Q: The target is ribonuclease VapC from an Omnitrophica bacterium: MSAIVIDASVAVKWFLPEIHAEAAGRVLKSRRKLLAPDLIWAEIGNTLWKKNLRREITLKESHEILQDFLRFPLHICSSKALLNTAWSLAIQHNISVYDSLYLALAIGSDCCLITADRKFYESLRGKAIGKKVVWVEDAK
The starting binder is a nanobody, numbered sequentially rather than by an antibody scheme: QVQLVESGGGLVQPRGSLRLSCAASGFTSGILWTSWYRQAPGKEREMVSTINKHLTKGNYSDSVKGRFTISRDNAKNTVYLHMNSLKPEDTAVYYCNALLRYSSPWGQGTQVTVSS

Modelled complex:
């Protein structure tokens, strides 16, 4: 019934036991509908590619995780459908259009965006829109 | 949907070794990762080690790094915790936990006692 938006910083932790992975797991266990813009697929692919490049995971491991992720049941919203709102938010708050797509989805779905991206989270502190963004360790 | 059964606990002397097993049954293909936790009397349950179904390397709490090793046998749907150089402080009930979408089932636990 209730929904939340998650970004790639949270979703990647469901498959890689990194810092904050336990908090990201609590988000996964919730009965909430998990929303994301379709950009998330490219962001996850890029994250796995970088981790392989840095030799943190093998090529075989990265490929297997990518396949599991593509089968994962997220509720995806078209970036095209979000773009007008995202562009306006990017201009208004001086944030990337990429990050703004997640925020636009949270606003349009009247729910929170949960993130494990510290820089993004802190860049919105003190702004009214920042109330839509919840730090992953604070999500319940 | 997923059941976890721990085994392999027991009484051991300091500096001894044990291998714990966590056998999974049911919808095991949905498991994303399996973790070992422990709970000593009067203390909170704490994470010990975690392994993803695709990775060969596990992750460990600072208190067990270098002494414990997590591994898995996918053919048997079993995750192992190899405990070496055991200390009295390792005395606890050890639980395994699996992460799935919508659930995170626990086993019933296995007692490890390190006598001093």
């Amino acid at each position: 019934m209730s929904a939340i938006v998650i970004d790639a910083s949270v979703a990647v932790k469901w498959f890689l036991p990194e810092i904050h992975a336990e908090a990201a797991g609590r988000v996964l266990k919730s009965r909430r509908k998990l929303l994301a813009p379709d950009l998330i697929w490219a962001e996850i692919g890029n994250t796995l590619w970088k981790k392989n490049l840095r030799r943190e995971i093998t090529l075989k491991e990265s490929h297997e995780i990518l396949q599991d992720f593509l089968r994962f049941p997220l509720h995806i919203c078209s970036s095209k459908a979000l773009l007008n709102t995202a562009w306006s938010l990017a201009i208004q708050h001086n944030i990337s259009v990429y990050d703004s797509l997640y925020l636009a989805l949270a606003i349009g779905s009247d729910c929170c965006l949960i993130t494990a991206d510290r820089k993004f989270y802190e860049s919105l502190r003190g702004k009214a829109i920042g109330k839509k963004v919840v730090w992953v360790e604070d999500a319940k | 949907q997923v059941q976890l059964v721990e085994s392999g606990g027991g009484l051991v002397q300091p500096r001894g070794s044990l291998r714990l097993s966590c056998a999974a049954s049911g919808f095991t293909s949905g498991i994303l990762w399996t973790s070992w936790y422990r709970q000593a009397p009067g203390k909170e349950r704490e994470m010990v080690s975690t392994i993803n179904k695709h990775l060969t390397k596990g992750n460990y709490s600072d208190s067990v790094k270098g002494r414990f090793t997590i591994s898995r046998d996918n053919a048997k749907n079993t995750v192992y915790l190899h405990m070496n150089s055991l200390k009295p402080e390792d005395t606890a009930v050890y639980y395994c936990n699996a992460l799935l979408r919508y659930s995170s089932p626990w086993g019933q636990g296995t007692q490890v006692t390190v006598s001093s």
How does it sit?

A: Every structure and binding outcome here is computed, not measured. The binder's CDR1 touches target F15 and A21. CDR2 covers target F15 to P17 and the helix bearing E61, E64, I65 and D68, where binder K53 forms a salt bridge with D68. CDR3 lies along target G25 to L34.

Q: What's the binding verdict on the first trial, H54Y+Y102G?

A: Favorable: much stronger predicted binding, making this the running best. Y54 gives up histidine's hydrogen bond to target E64, keeps one to D68 and adds packing on F15. G102 trades tyrosine's contact with target R31 for a backbone hydrogen bond to L28, perhaps because glycine lets CDR3 settle closer. Either edit could be responsible.

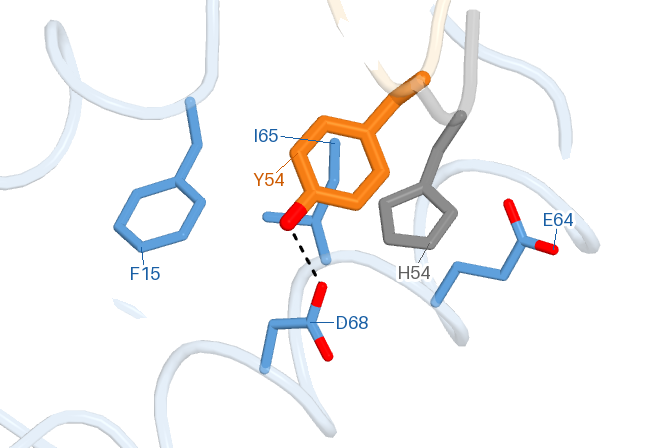
H54Y beside target F15, E64, I65 and D68, with the old side chain gray, the new one orange and target residues blue. Throughout, dashed lines are the polar contacts of just the one model drawn; the text goes by what most predictions agree on, which may be fewer bonds.

Q: What does W33S+L99W do to binding?

A: It greatly weakens predicted binding, leaving no reliable pose. W33 lies against target L16 and P17, and L99 against G25, L28 and K29. Serine may leave a gap, or tryptophan may crowd the helix.

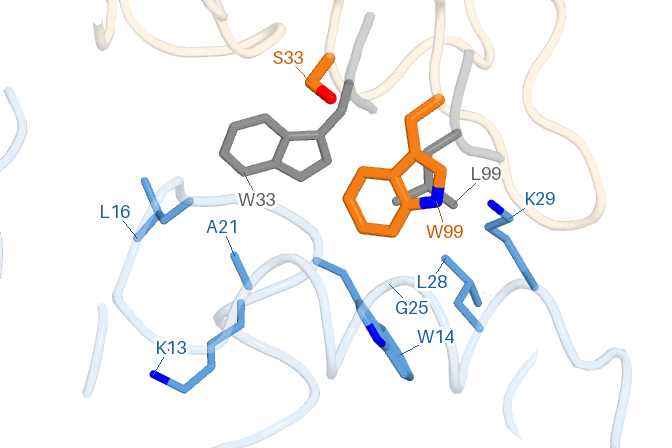
W33S and L99W near target W14, L16, G25 and L28.

Q: What would you expect from L32M+N52H+Y54F?

A: Probably much weaker binding, with no dependable placement. All three positions contact target F15, so changing them together may unsettle that patch. Phenylalanine also lacks the hydroxyl Y54 can offer target D68.

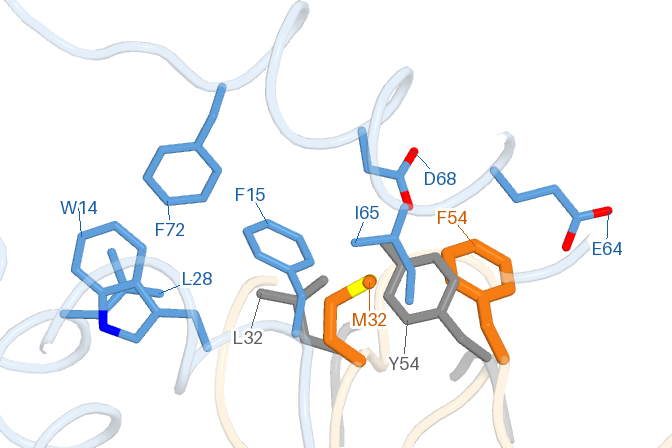
L32M and Y54F around target F15 and D68.

Q: Does S104E hurt binding?

A: No, it is predicted to help, and joins the running best. Serine only rests against target K29. Glutamate keeps that contact and adds a salt bridge to the positive lysine, the likely source of the gain.

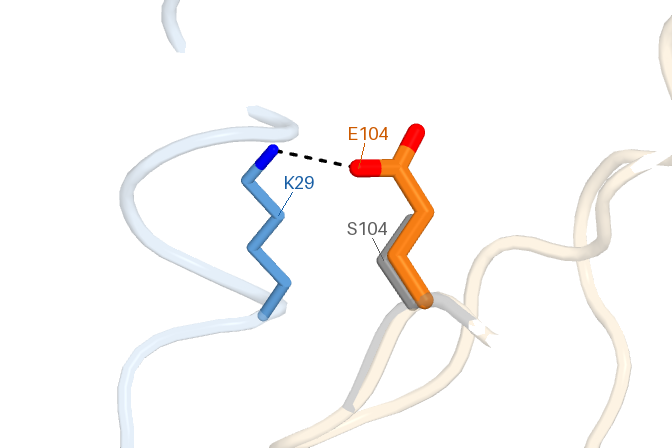
S104E beside target K29.

Q: Does L32I+G102L bind more tightly than the running best?

A: No; predicted binding is far weaker, and the pose is uncertain. Isoleucine branches nearer the backbone and may fit target W14 and F15 poorly, while leucine at 102 may hinder the close approach to target L28.

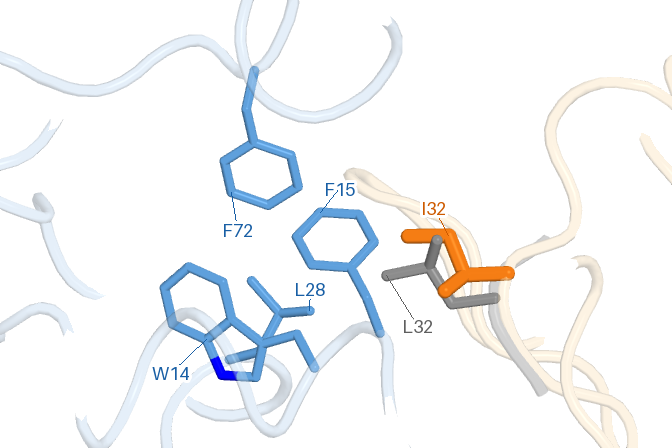
L32I near target W14 and F15.

Q: What's the verdict on L32Y+G102Y?

A: Unfavorable: much weaker modelled binding. Y32 leaves target W14 and touches F15, L28 and F72. Y102 regains target R31, but its backbone bond moves from L28 to K29, and binder S103 loses its own bond to K29. The added bulk seems to shift CDR3.

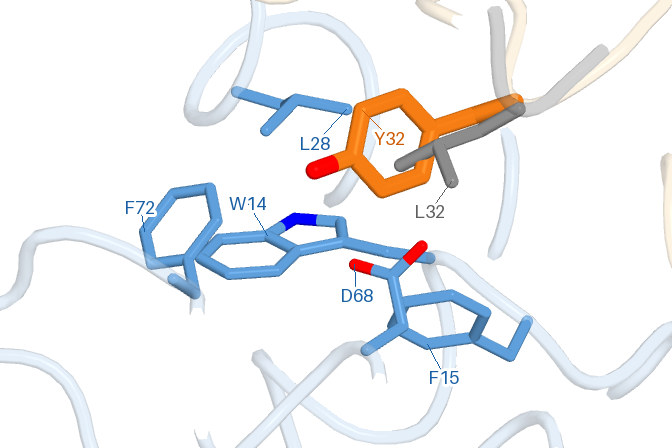
L32Y among target F15, L28 and F72.

Q: What does Y54H alone do?

A: It sharply weakens predicted binding. Histidine still hydrogen-bonds to target D68 and touches E64 and I65, but no longer reaches F15. Despite added contacts from binder W33, N52 and T56, this design apparently needs an aromatic ring against F15.

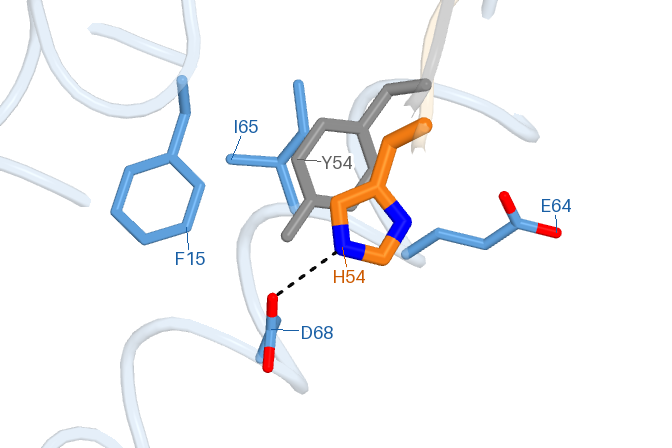
Y54H beside target F15, E64, I65 and D68.

Q: What would you expect of R101Y+G102A?

A: Probably much weaker binding. R101 hydrogen-bonds to the backbone of target L28, S30 and R32. Tyrosine keeps the packing and adds target P73, but forfeits those bonds, a plausible cause. A102 retains the bond to target L28, while binder S103 loses its link to K29.

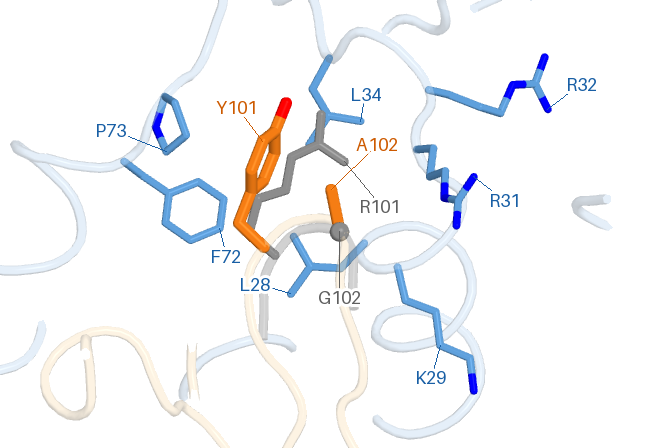
R101Y and G102A near target L28, R32, L34 and P73.

Q: Does S103G hurt binding?

A: No, predicted binding is essentially unchanged, and the running best keeps serine. The hydrogen bond to target K29 runs between backbones, so glycine makes it too.

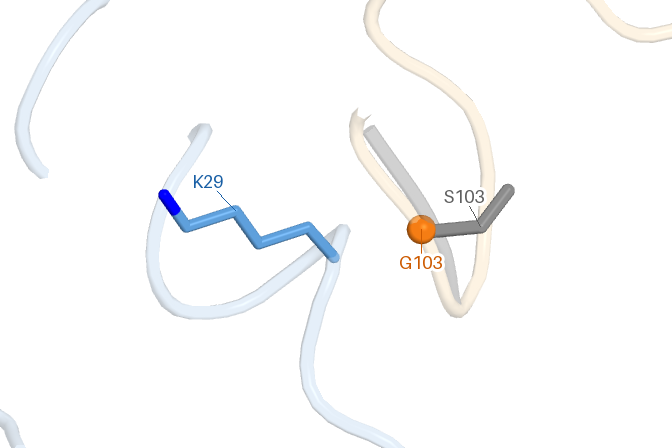
S103G beside target K29.

Q: Does L55G+L100F+G102E bind more tightly than the running best?

A: No; it is predicted to bind far more weakly, with no trustworthy pose. Glycine removes the side chain that covers target P17 and E61. L100 only grazes target L28 and K29, and enlarging it and G102 may crowd that stretch.

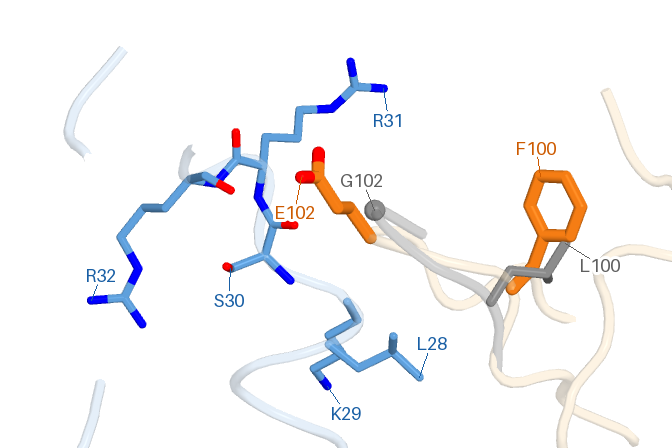
L100F and G102E laid onto the earlier design's pose, near target L28 to R32.

Q: What's the verdict on N52I+L55R+G102W?

A: Unfavorable: much weaker predicted binding and no settled pose. Isoleucine's side chain cannot replace N52's hydrogen bond to the backbone of target F15, arginine brings charge beside P17, and tryptophan adds bulk by L28. Any could contribute.

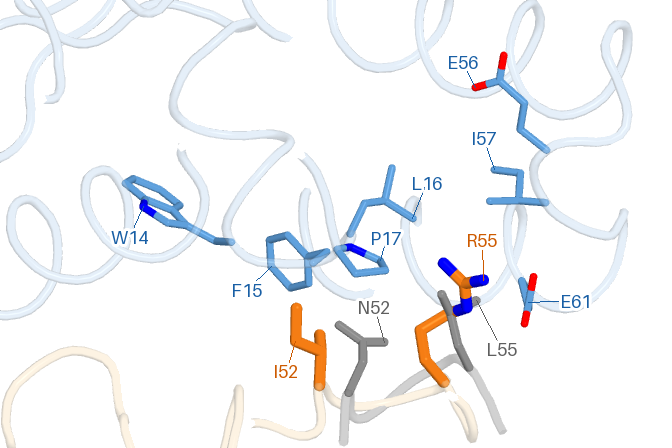
N52I and L55R near target F15, P17 and E61.

Q: What does W33R+N52Y+Y54H do?

A: It strengthens predicted binding and becomes the running best. R33 exchanges tryptophan's contacts with target W14, L16 and P17 for a hydrogen bond to the A21 backbone. Y52 spreads over target W14 to P17, bonding to the L16 backbone, while H54 bonds to both E64 and D68. Y54H alone is costly, so Y52 may be taking over the aromatic role at F15.

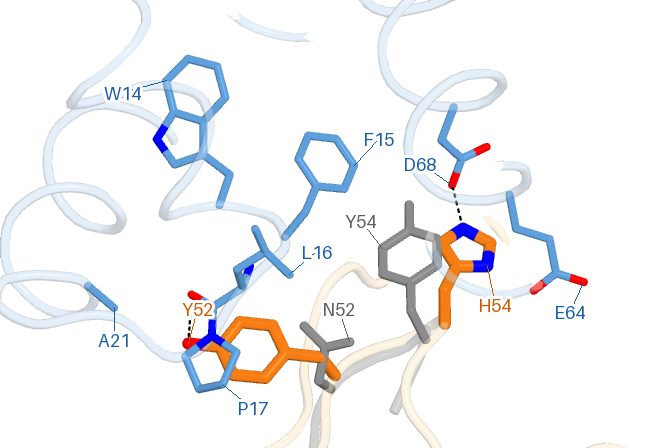
N52Y and Y54H with target W14 to P17, E64 and D68.

Q: What would you expect from Y52D+R101L?

A: Probably weaker binding. Aspartate touches only target L16, giving up most of tyrosine's coverage. Leucine packs against target L28, F72 and P73 but cannot make arginine's hydrogen bonds, and binder S103 lets go of K29.

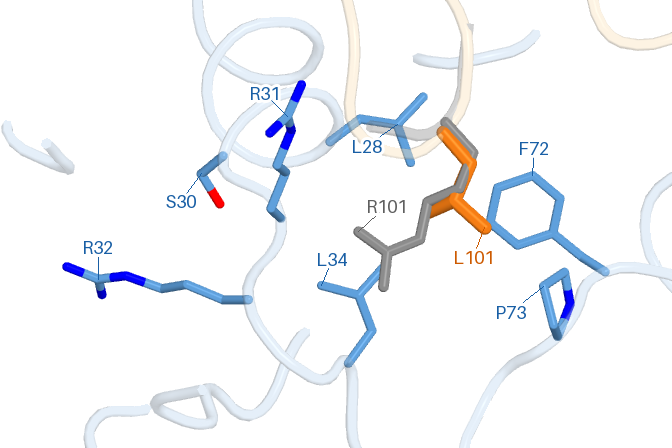
R101L near target L28, S30, R32 and F72.

Q: Does T56V+L99F+G102V hurt binding?

A: Yes, predicted binding falls. V56 keeps the backbone bond to target E61, and F99 adds contact with K29, but V102 bonds to R31 instead of L28. Binder R33 and Y52 also lose their hydrogen bonds, suggesting the disturbance spreads beyond CDR3.

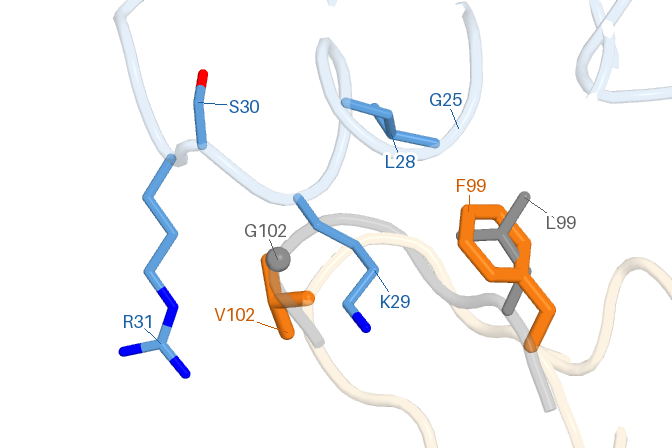
L99F and G102V along target G25, L28, K29 and R31.

Q: Does R33E+R101P bind more tightly than the running best?

A: No; modelled binding is far weaker. Glutamate loses the bond to target A21 and merely brushes K13 to F15. Proline touches target L28 and F72 without arginine's hydrogen bonds, and binder S103's bond to K29 goes too. Neither replacement can donate to backbone carbonyls as arginine's side chain does.

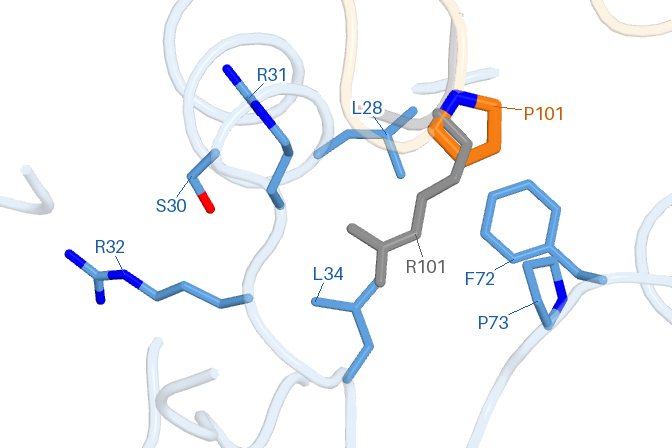
R101P near target L28, S30, R32 and F72.

Q: What's the verdict on Y52P+G102R?

A: Unfavorable: much weaker predicted binding. Proline still touches target F15 to P17 but loses W14 and the bond to L16. R102 keeps the backbone bond to target L28, yet binder S103 loses K29, so both loops may suffer.

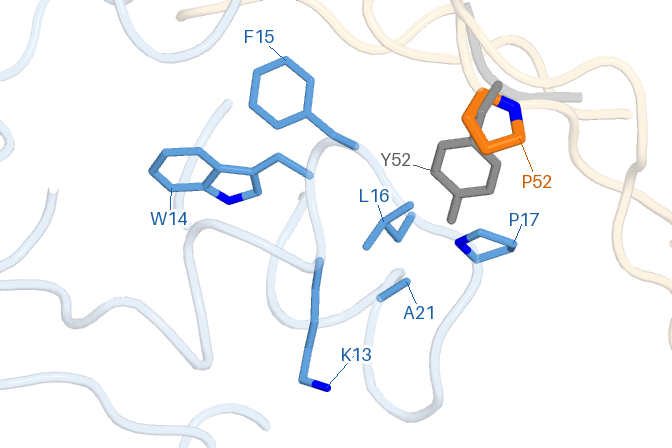
Y52P beside target W14 to P17.

Q: What does L32S+R101G+S103T do?

A: It greatly weakens predicted binding, and no convincing pose emerges. Serine removes a nonpolar partner for target F15, and glycine deletes the side chain holding target L28 to L34. Those seem likelier causes than S103T, since position 103 binds through its backbone.

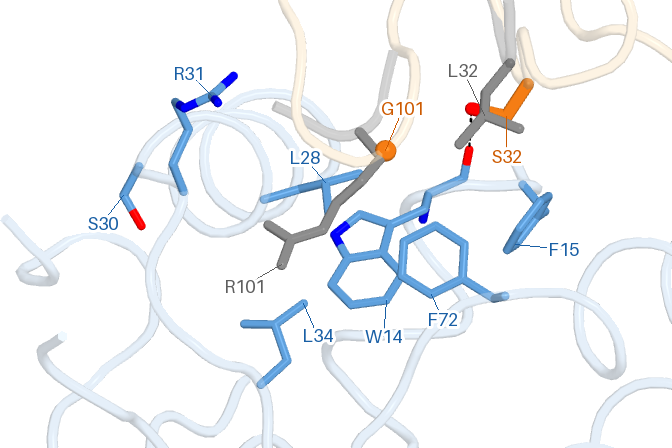
L32S and R101G near target F15, L28, S30 and L34.

Q: What would you expect of L32F+L99V+S103R?

A: Probably much weaker binding, in a different pose. F32 extends beyond target F15 to W14, L16, P17 and A21, but V99 leaves G25 and L28 and scarcely reaches E61, and R103 has no stable partner. CDR3 appears to lose its hold.

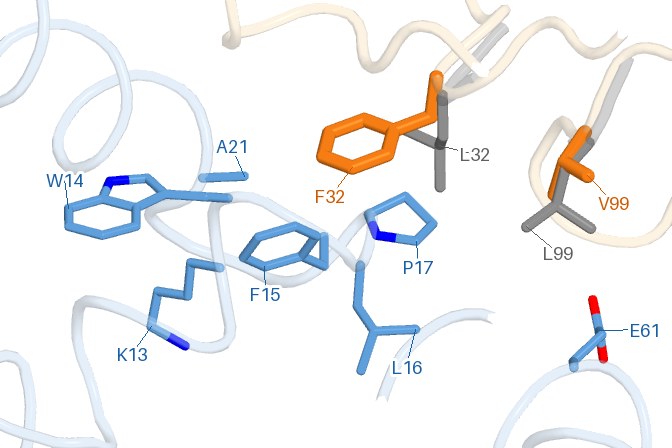
L32F and L99V near target W14 to P17 and E61, with the old binder laid onto the new pose.

Q: Which design is best overall?

A: The one carrying W33R+N52Y+Y102G+S104E, with position 54 back at histidine. It has a confidently modelled interface and is predicted to bind far better than the start: QVQLVESGGGLVQPRGSLRLSCAASGFTSGILRTSWYRQAPGKEREMVSTIYKHLTKGNYSDSVKGRFTISRDNAKNTVYLHMNSLKPEDTAVYYCNALLRGSEPWGQGTQVTVSS

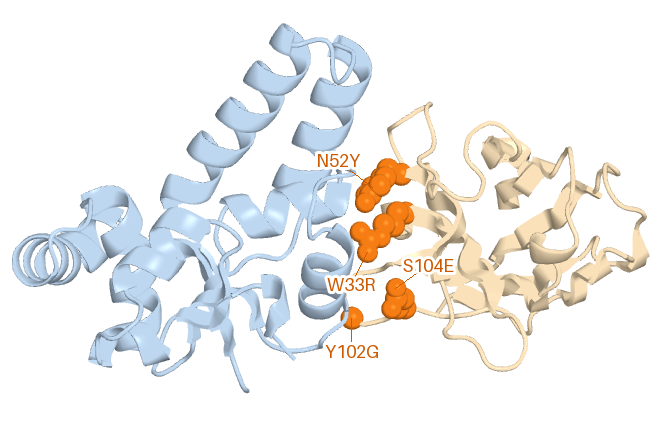
The final complex, with the target pale blue, the binder pale orange and side chains that differ from the start as orange spheres.

Q: What does this target want from a binder?

A: The predictions favor an aromatic ring against target F15, supplied by tyrosine at binder position 54 or, in the best design, 52. They favor hydrogen bonding to target D68 from position 54, with positive K53 alongside, and an acidic residue at 104 facing target K29. The best design also has leucines at 32, 55 and 99 for packing, and R33 reaching the target's A21 backbone.

Along target L28 to R32, the predictions favor hydrogen bonds to the backbone, made by R101's side chain and the main chain of G102 and residue 103, where serine or glycine serves. Avoid trading R101's bonds for packing, enlarging G102, replacing L32, or dropping Y54 without another ring at F15. The first three cautions are less certain, because those edits always come with others.